The surface covered by the binder lay across several strands of an RNA-binding S4 domain-containing protein, taking in the neighboring loops and the C-terminal tail. The binder was an antibody Fv, and each candidate was made by editing the current lead and then compared with it. All structures and binding outcomes described here were computational estimates, and none was measured.

The target sequence was: MTTFYAPTPTHGMRLDKFLWAARFFKSRTCAAGLLKEGRVRVNRRLVDKAHVTVRIGDVLTFPQADRIRVVRVVALDEQRGPAPVAQTLYEDLGGLA

The starting design was: VH: QVQLQESGPGLVKPSETLSLTCTVSGFITRKDLYHWVRQAPGKGLEWLGVIFVGGNKFYNTPFTSRLTISVDTSKNQFSLKLSSVTAADTAVYYCAREDIDGSFHWGQGTLVTVSS VL: EIVLTQSPDFQSVTPKEKVTITCRASQSVRNYLHWYQQKPDQSPKLLIKHATELESGIPSRFSGSGSGTDFTLTINSLEAEDAATYYCQQIYLLSDTFGQGTKLEIK

This is the structural model for those sequences.
Amino acid sequence: MTTFYAPTPTHGMRLDKFLWAARFFKSRTCAAGLLKEGRVRVNRRLVDKAHVTVRIGDVLTFPQADRIRVVRVVALDEQRGPAPVAQTLYEDLGGLA
Amino acid sequence: QVQLQESGPGLVKPSETLSLTCTVSGFITRKDLYHWVRQAPGKGLEWLGVIFVGGNKFYNTPFTSRLTISVDTSKNQFSLKLSSVTAADTAVYYCAREDIDGSFHWGQGTLVTVSS
Amino acid sequence: EIVLTQSPDFQSVTPKEKVTITCRASQSVRNYLHWYQQKPDQSPKLLIKHATELESGIPSRFSGSGSGTDFTLTINSLEAEDAATYYCQQIYLLSDTFGQGTKLEIK
């Protein structure tokens, strides 16, 4: 019986880890590559560092395959769970191809 | 130096569609966001919406049913269409570019009058 | 929608005085708030970005402070050319809004 889970980050987590945990990319290295290319926005600001902190409420804009994804962070979890669980970490706001 | 210039008809009849174009003298980039803002005579600034190339579109809530913002990178232009206009839509319309540093760069504005 | 309420709506001020204009957000916008100056028949001019960062080319008598919901634009030692209407703009998340404006006139 578990009365307490490992604490969720109260203020944020690394952007590269969030993108990986939410299953947008299969590795943190892929996510970090996009960050170095300056193709990711956090709250409309371009970011180029993998360790940028993301927080609940932040809006992320990034390329995935042939699409531009726009998502709001709804929960923080450093573990990469199955796809249905990963989808609970964000709200898809839509975007353009 | 990138500059923005609004263009379109200065007079639009009620119930018709207001259509404006913003020409970017450089080129439109995926790094920037492109905005439309308006100002009724003697009134404050009213944000209409934003778009970027391959990115999101976000409209001010009262305009979501009437407003379309689009981009044409081959012409270095982004556009505004506002349908079913009334006299309340009479305003100076500004286009603006938000760069990666967060600075806004504004066009000169163009007056659109909605009148019979 | 995030509402920005400015105070005061209007202020008549004497040159060389310190002027303070406030902007209050209906919910936190963190530091994603800009300040603009607009003179008659001109486009808005960015003064302060991200609550506190002075825009290049803006005189140092302008400063911004605050975060979250409460923001202040300060003009130290007002000059005659500072007569204008001032707006705050939030650029948080999905949509922007502007405050209703604060008109400054010089006595």

Residues were numbered sequentially along each chain rather than by an antibody scheme, and binder residues are marked VH or VL. The starting design, which served as the first lead, could not be placed on the target with confidence.

The first candidate carried VL S95P in CDR-L3, and computed binding went down. Proline removes a hydroxyl and restricts the backbone, but neither version of the loop had a reliable position on the target, so no contact could account for the result.

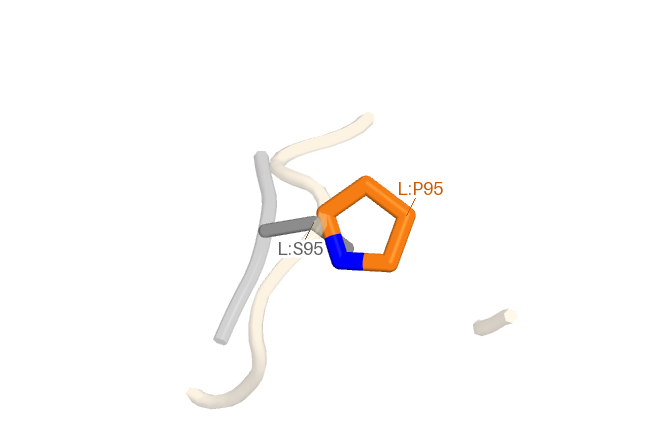
VL S95P is shown with no target residue near enough to draw, in the close-up colors of gray for the old side chain, orange for the new and blue for the target. These views use one predicted model apiece and draw its polar contacts as dashes; the text goes by what most predictions agree on, which may be fewer bonds.

At the next position, VL D96L made the design less likely to bind, by the model. The edit exchanged a carboxylate for a hydrophobic side chain of similar shape, and the placement of the Fv remained uncertain.

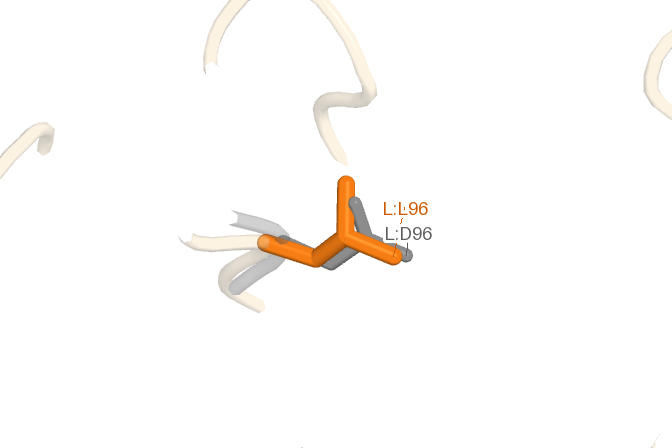
VL D96L is shown without target residues, as none lay close enough.

With VL D96A, computed binding also fell below that of the current lead. Alanine removed the charge without adding bulk, which suggested that losing the aspartate mattered more than the size of its replacement, although there was no dependable pose to confirm this.

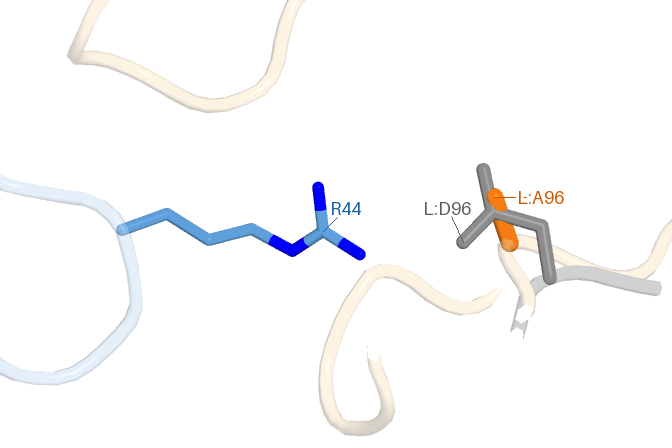
VL D96A is shown with target R44.

A candidate combining VH D32Y, VH K57P and VL L93I was computed to be unfavorable. It removed a charge from each of CDR-H1 and CDR-H2 and moved a side-chain branch in CDR-L3. The binding mode stayed unresolved, and the effects of the edits could not be separated.

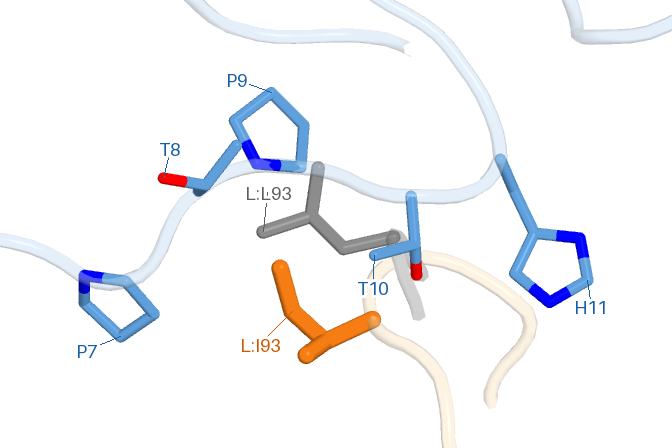
VL L93I is shown with target P7, T8, P9, T10 and H11.

When VH E98Y was introduced into CDR-H3, the modelled interface deteriorated. An acidic side chain had given way to a large neutral ring, but the contacts of both were too uncertain to interpret.

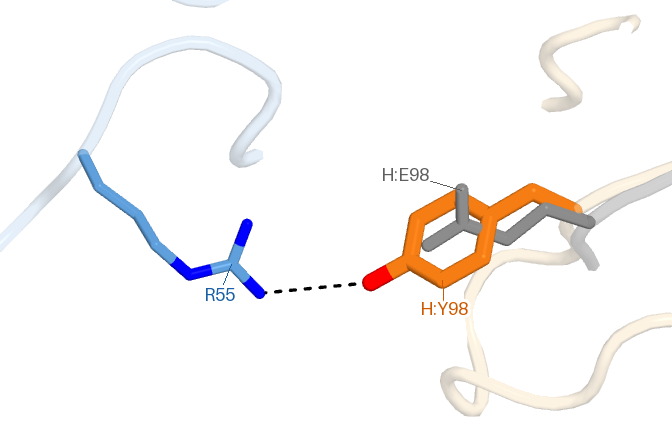
VH E98Y is shown with target R55.

The edit VL D96S lowered computed binding. Serine kept the position small and polar, yet it fared worse than aspartate, as leucine and alanine had. Polarity alone therefore seemed insufficient, though again no trustworthy complex was obtained.

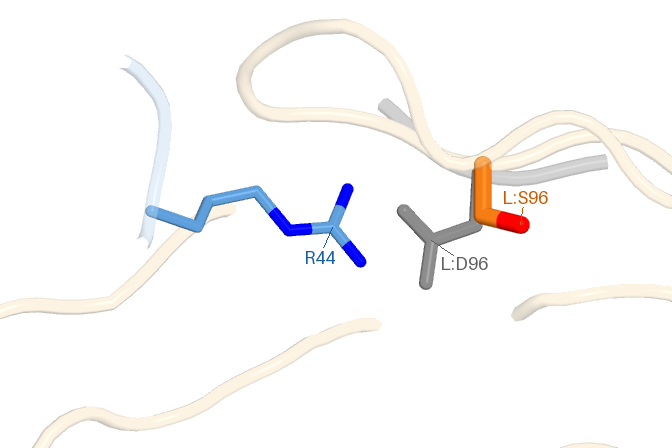
VL D96S is shown with target R44.

Together, VH L33W, VH F52S and VL L93H gave a candidate that was less likely to bind, by the model. Aromatic rings were added to CDR-H1 and CDR-L3 while one was removed from CDR-H2. The Fv still found no convincing orientation, and no single edit could be blamed.

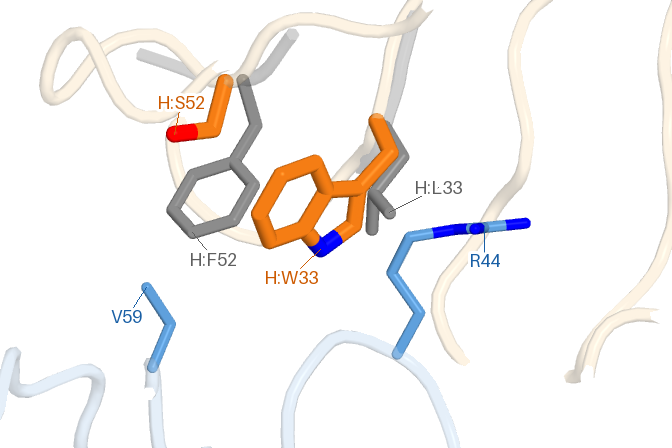
VH L33W and VH F52S are shown with target R44 and V59.

The combination of VH K31S, VH F52N and VL I91D was computed to be unfavorable. It removed a positive charge from CDR-H1 and made hydrophobic positions in CDR-H2 and CDR-L3 polar. Without a settled pose, the cause of the decline remained open.

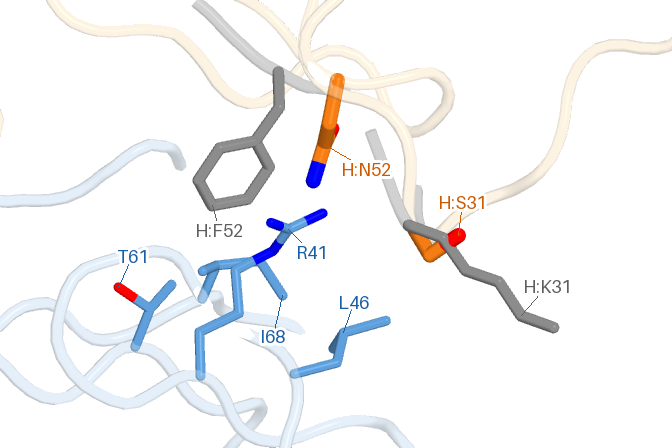
VH K31S and VH F52N are shown with target R41, L46, T61 and I68.

For VH F52M with VL R30L and VL D96E, computed binding went down. Glutamate preserved the negative charge in CDR-L3, but its effect was confounded with the loss of a ring in CDR-H2 and of an arginine in CDR-L1. No reliable contacts emerged, and the starting design remained the current lead.

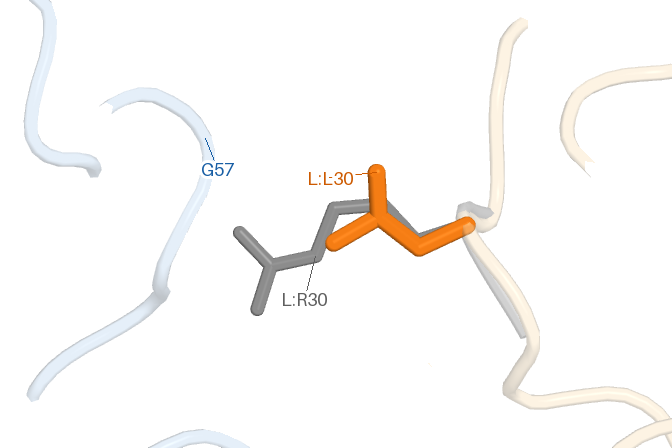
VL R30L is shown with target G57.

The next candidate carried VH I100D in CDR-H3, and the modelled interface improved greatly. The Fv now took a well-defined position, in which the backbone of VH D100 formed a hydrogen bond to target R45. That bond did not involve the new carboxylate, so it explained the gain only in part. Plausibly, an acidic residue suited the neighborhood of target R44 and R45 better than a hydrophobic one, or favored a loop shape that fitted there. This candidate became the current lead, and the edit was carried forward.

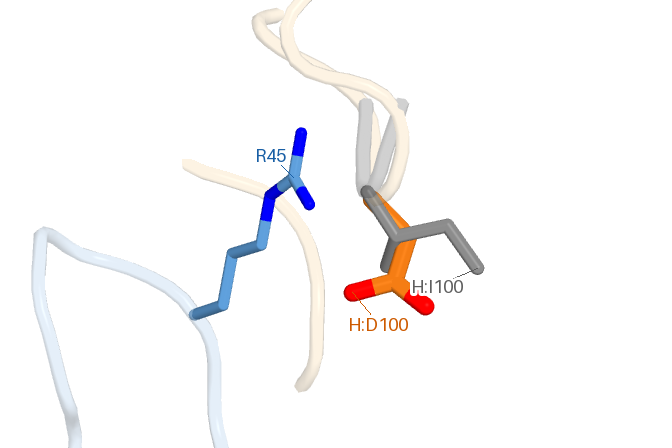
VH I100D is shown with target R45.

On that background, VH L33I in CDR-H1 reduced computed binding. Leucine had rested against target R44, whereas isoleucine only grazed R44 and R45, and VL L94 also lost its contact with target R44. The two side chains are isomers, so the difference probably lay in shape, with branching next to the backbone being less suited to lying along the arginine. Leucine was retained.

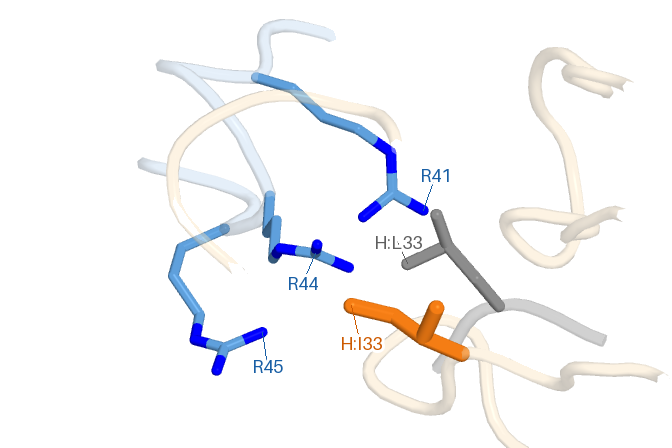
VH L33I is shown with target R41, R44 and R45.

With VH R30K, VH N56H and VH F58R made together, computed binding rose sharply. In CDR-H1, VH K30 kept the backbone hydrogen bond to target R41 and added packing against target L46. In CDR-H2, VH H56 still touched target I68 and also reached target L96. VH R58 gave up the phenylalanine's contacts with target V70 and A97 and instead hydrogen-bonded to the backbone of target L93 and G94, a role suited to a long side chain rich in donors.

Elsewhere, VH F52 met target L96, VH K57 formed a main-chain hydrogen bond with the backbone of target A97, and VH E98 gained a salt bridge to target R45, while VL L93 lost a backbone hydrogen bond to target R44. A better hold on the target's tail was a likely source of the gain, but no edit could be credited individually. All three were carried forward in the new lead.

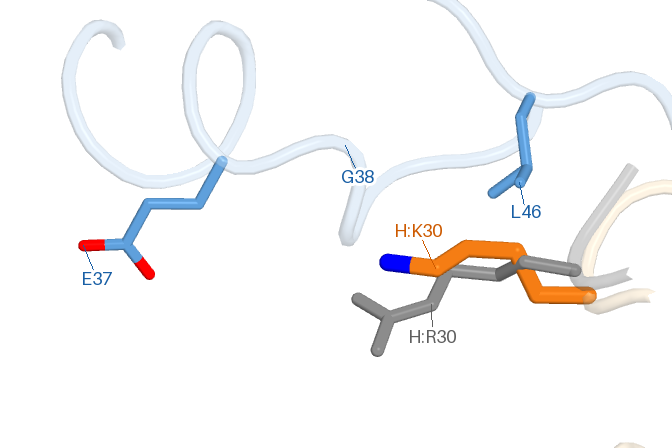
VH R30K is shown with target E37, G38 and L46.

The edit VL Y92F in CDR-L3 made the design far less likely to bind, by the model. Tyrosine had hydrogen-bonded to the backbone of target G57 and lain against target G57, V59 and R72. Phenylalanine, lacking the hydroxyl, kept only the V59 contact, and the Fv shifted. VH K31 took over the contacts of VH K30 with target R41 and L46, while VH L33 moved from target R44 to R41. The hydroxyl thus appeared to help hold the whole interface in register.

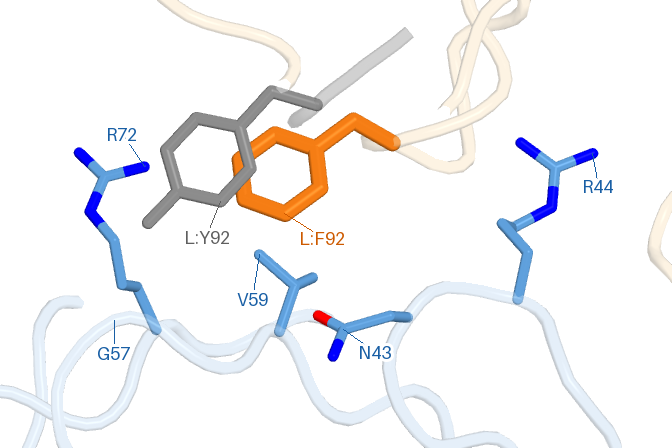
VL Y92F is shown with target N43, R44, G57, V59 and R72.

In CDR-L1, VL R30M left computed binding essentially unchanged. Methionine stayed against target G57 but lost the arginine's hydrogen bond to that residue's backbone and its salt bridge with target D58. VL I91 also ceased to pack against target R44. The polar contacts apparently contributed little net benefit, perhaps because water competes well for such groups. The current lead was kept, with its arginine.

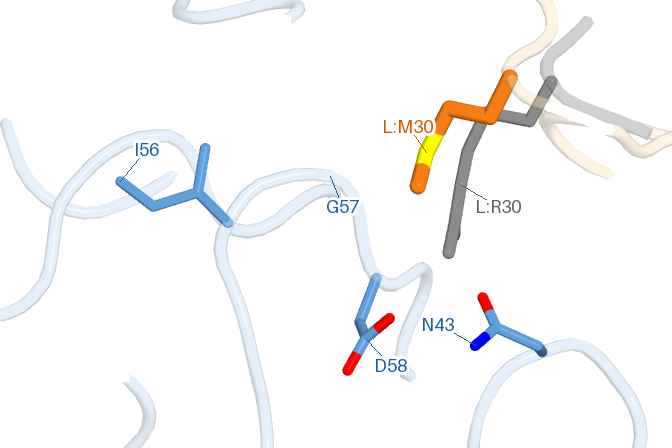
VL R30M is shown with target N43, I56, G57 and D58.

The candidate bearing VH L33Q was computed to be strongly unfavorable. Glutamine lay against target R41 instead of R44, and its neighbors rearranged. VH K30 lost target R41 and L46, VH K31 picked up the latter, and VH F52 moved from target R41 to T61 and I68. Taken with the isoleucine result, this suggested that both the shape and the nonpolar character of leucine mattered beside target R44.

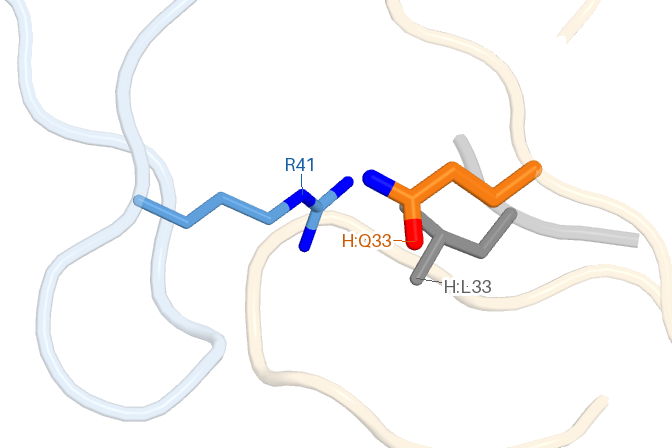
VH L33Q is shown with target R41.

After VH E98R, computed binding dropped steeply. The glutamate had formed salt bridges with target R44 and R45 and packed against the latter, whereas the arginine variant could no longer be positioned reliably. Reversing the charge probably replaced attraction with repulsion at this basic loop.

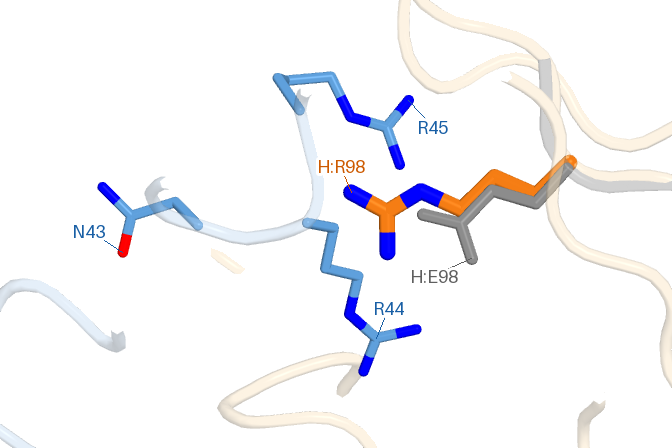
VH E98R is shown on the earlier design's pose with target N43, R44 and R45.

With VL L94E in CDR-L3, the modelled interface deteriorated markedly. Leucine had made close contact with target R44 and V70, and glutamate exchanged this for a hydrogen bond to target T61. The contacts of VH F52 and VH K57 with the target's tail disappeared, as did the packing of VL Y92 against target G57. Despite the nearby arginine, the new acid formed no salt bridge, and the site seemed to call for a hydrophobic side chain.

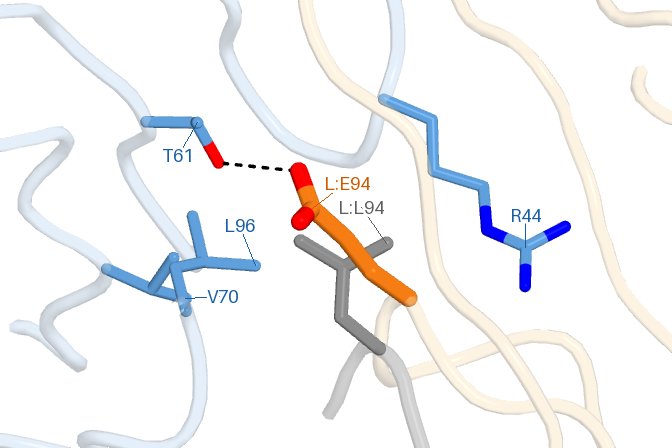
VL L94E is shown with target R44, T61, V70 and L96.

A candidate with VH H56E, VH R58M and VL R30L was much less likely to bind, by the model. VH E56 still touched target I68 and L96, but VH M58 merely leaned on target L96 in place of the hydrogen bonds to target L93 and G94. VL L30 retained only the packing against target G57. Meanwhile, VL L93 regained its backbone hydrogen bond to target R44 and lost contact with target L93. Since VL R30M had shed the same polar contacts as VL R30L without evident cost, the CDR-H2 edits were the likelier cause, although neither was tested alone.

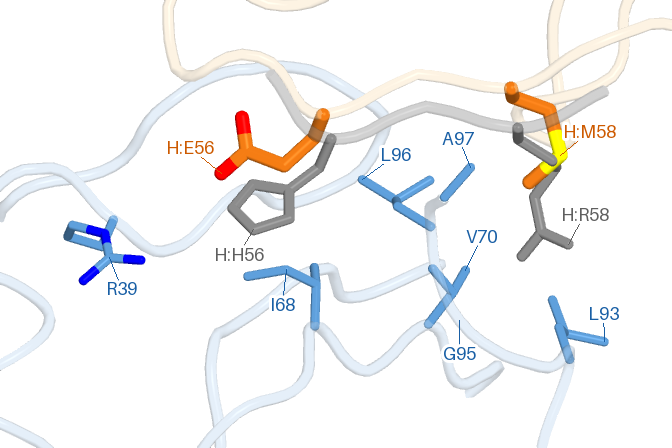
VH H56E and VH R58M are shown with target residues including I68, V70, L93, L96 and A97.

The best design overall carried VH R30K, N56H, F58R and I100D, with VL unchanged. It had a confidently predicted interface, and its computed binding was far above that of the starting design.

Its sequence was: VH: QVQLQESGPGLVKPSETLSLTCTVSGFITKKDLYHWVRQAPGKGLEWLGVIFVGGHKRYNTPFTSRLTISVDTSKNQFSLKLSSVTAADTAVYYCAREDDDGSFHWGQGTLVTVSS VL: EIVLTQSPDFQSVTPKEKVTITCRASQSVRNYLHWYQQKPDQSPKLLIKHATELESGIPSRFSGSGSGTDFTLTINSLEAEDAATYYCQQIYLLSDTFGQGTKLEIK

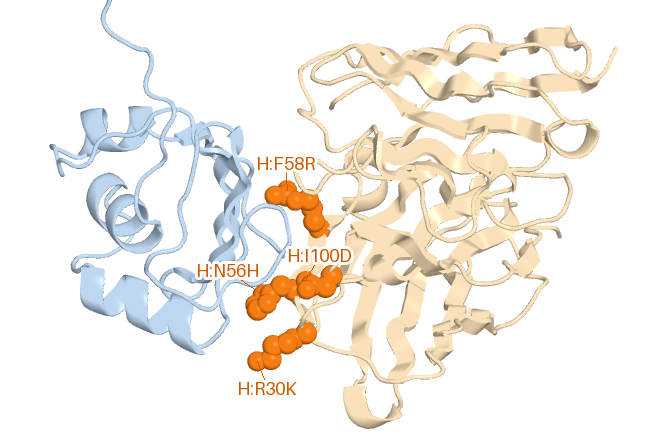
The whole complex is shown with the target in pale blue, the binder in pale orange and the side chains that differ from the start as orange spheres.

The predictions favored a binder that met target R44 and R45 with both charge and shape. VH E98 and VL D96 supplied salt bridges, and VH D99 and D100 added backbone hydrogen bonds, while leucines at VH 33 and VL 94 provided nonpolar packing against target R44. Beyond this loop, they favored a tyrosine at VL 92, able to bond to the backbone of target G57. They also favored, as a set, lysine at VH 30 beside target R41 and L46, histidine at VH 56 against target I68 and L96, and arginine at VH 58 donating hydrogen bonds to the tail. VL 30 was more permissive, accepting methionine in place of arginine. By the model, the edits to avoid were those that removed or reversed the acidic charges facing the arginine pair, deleted the tyrosine hydroxyl, altered the branching at VH 33, or made either of the two leucine positions polar.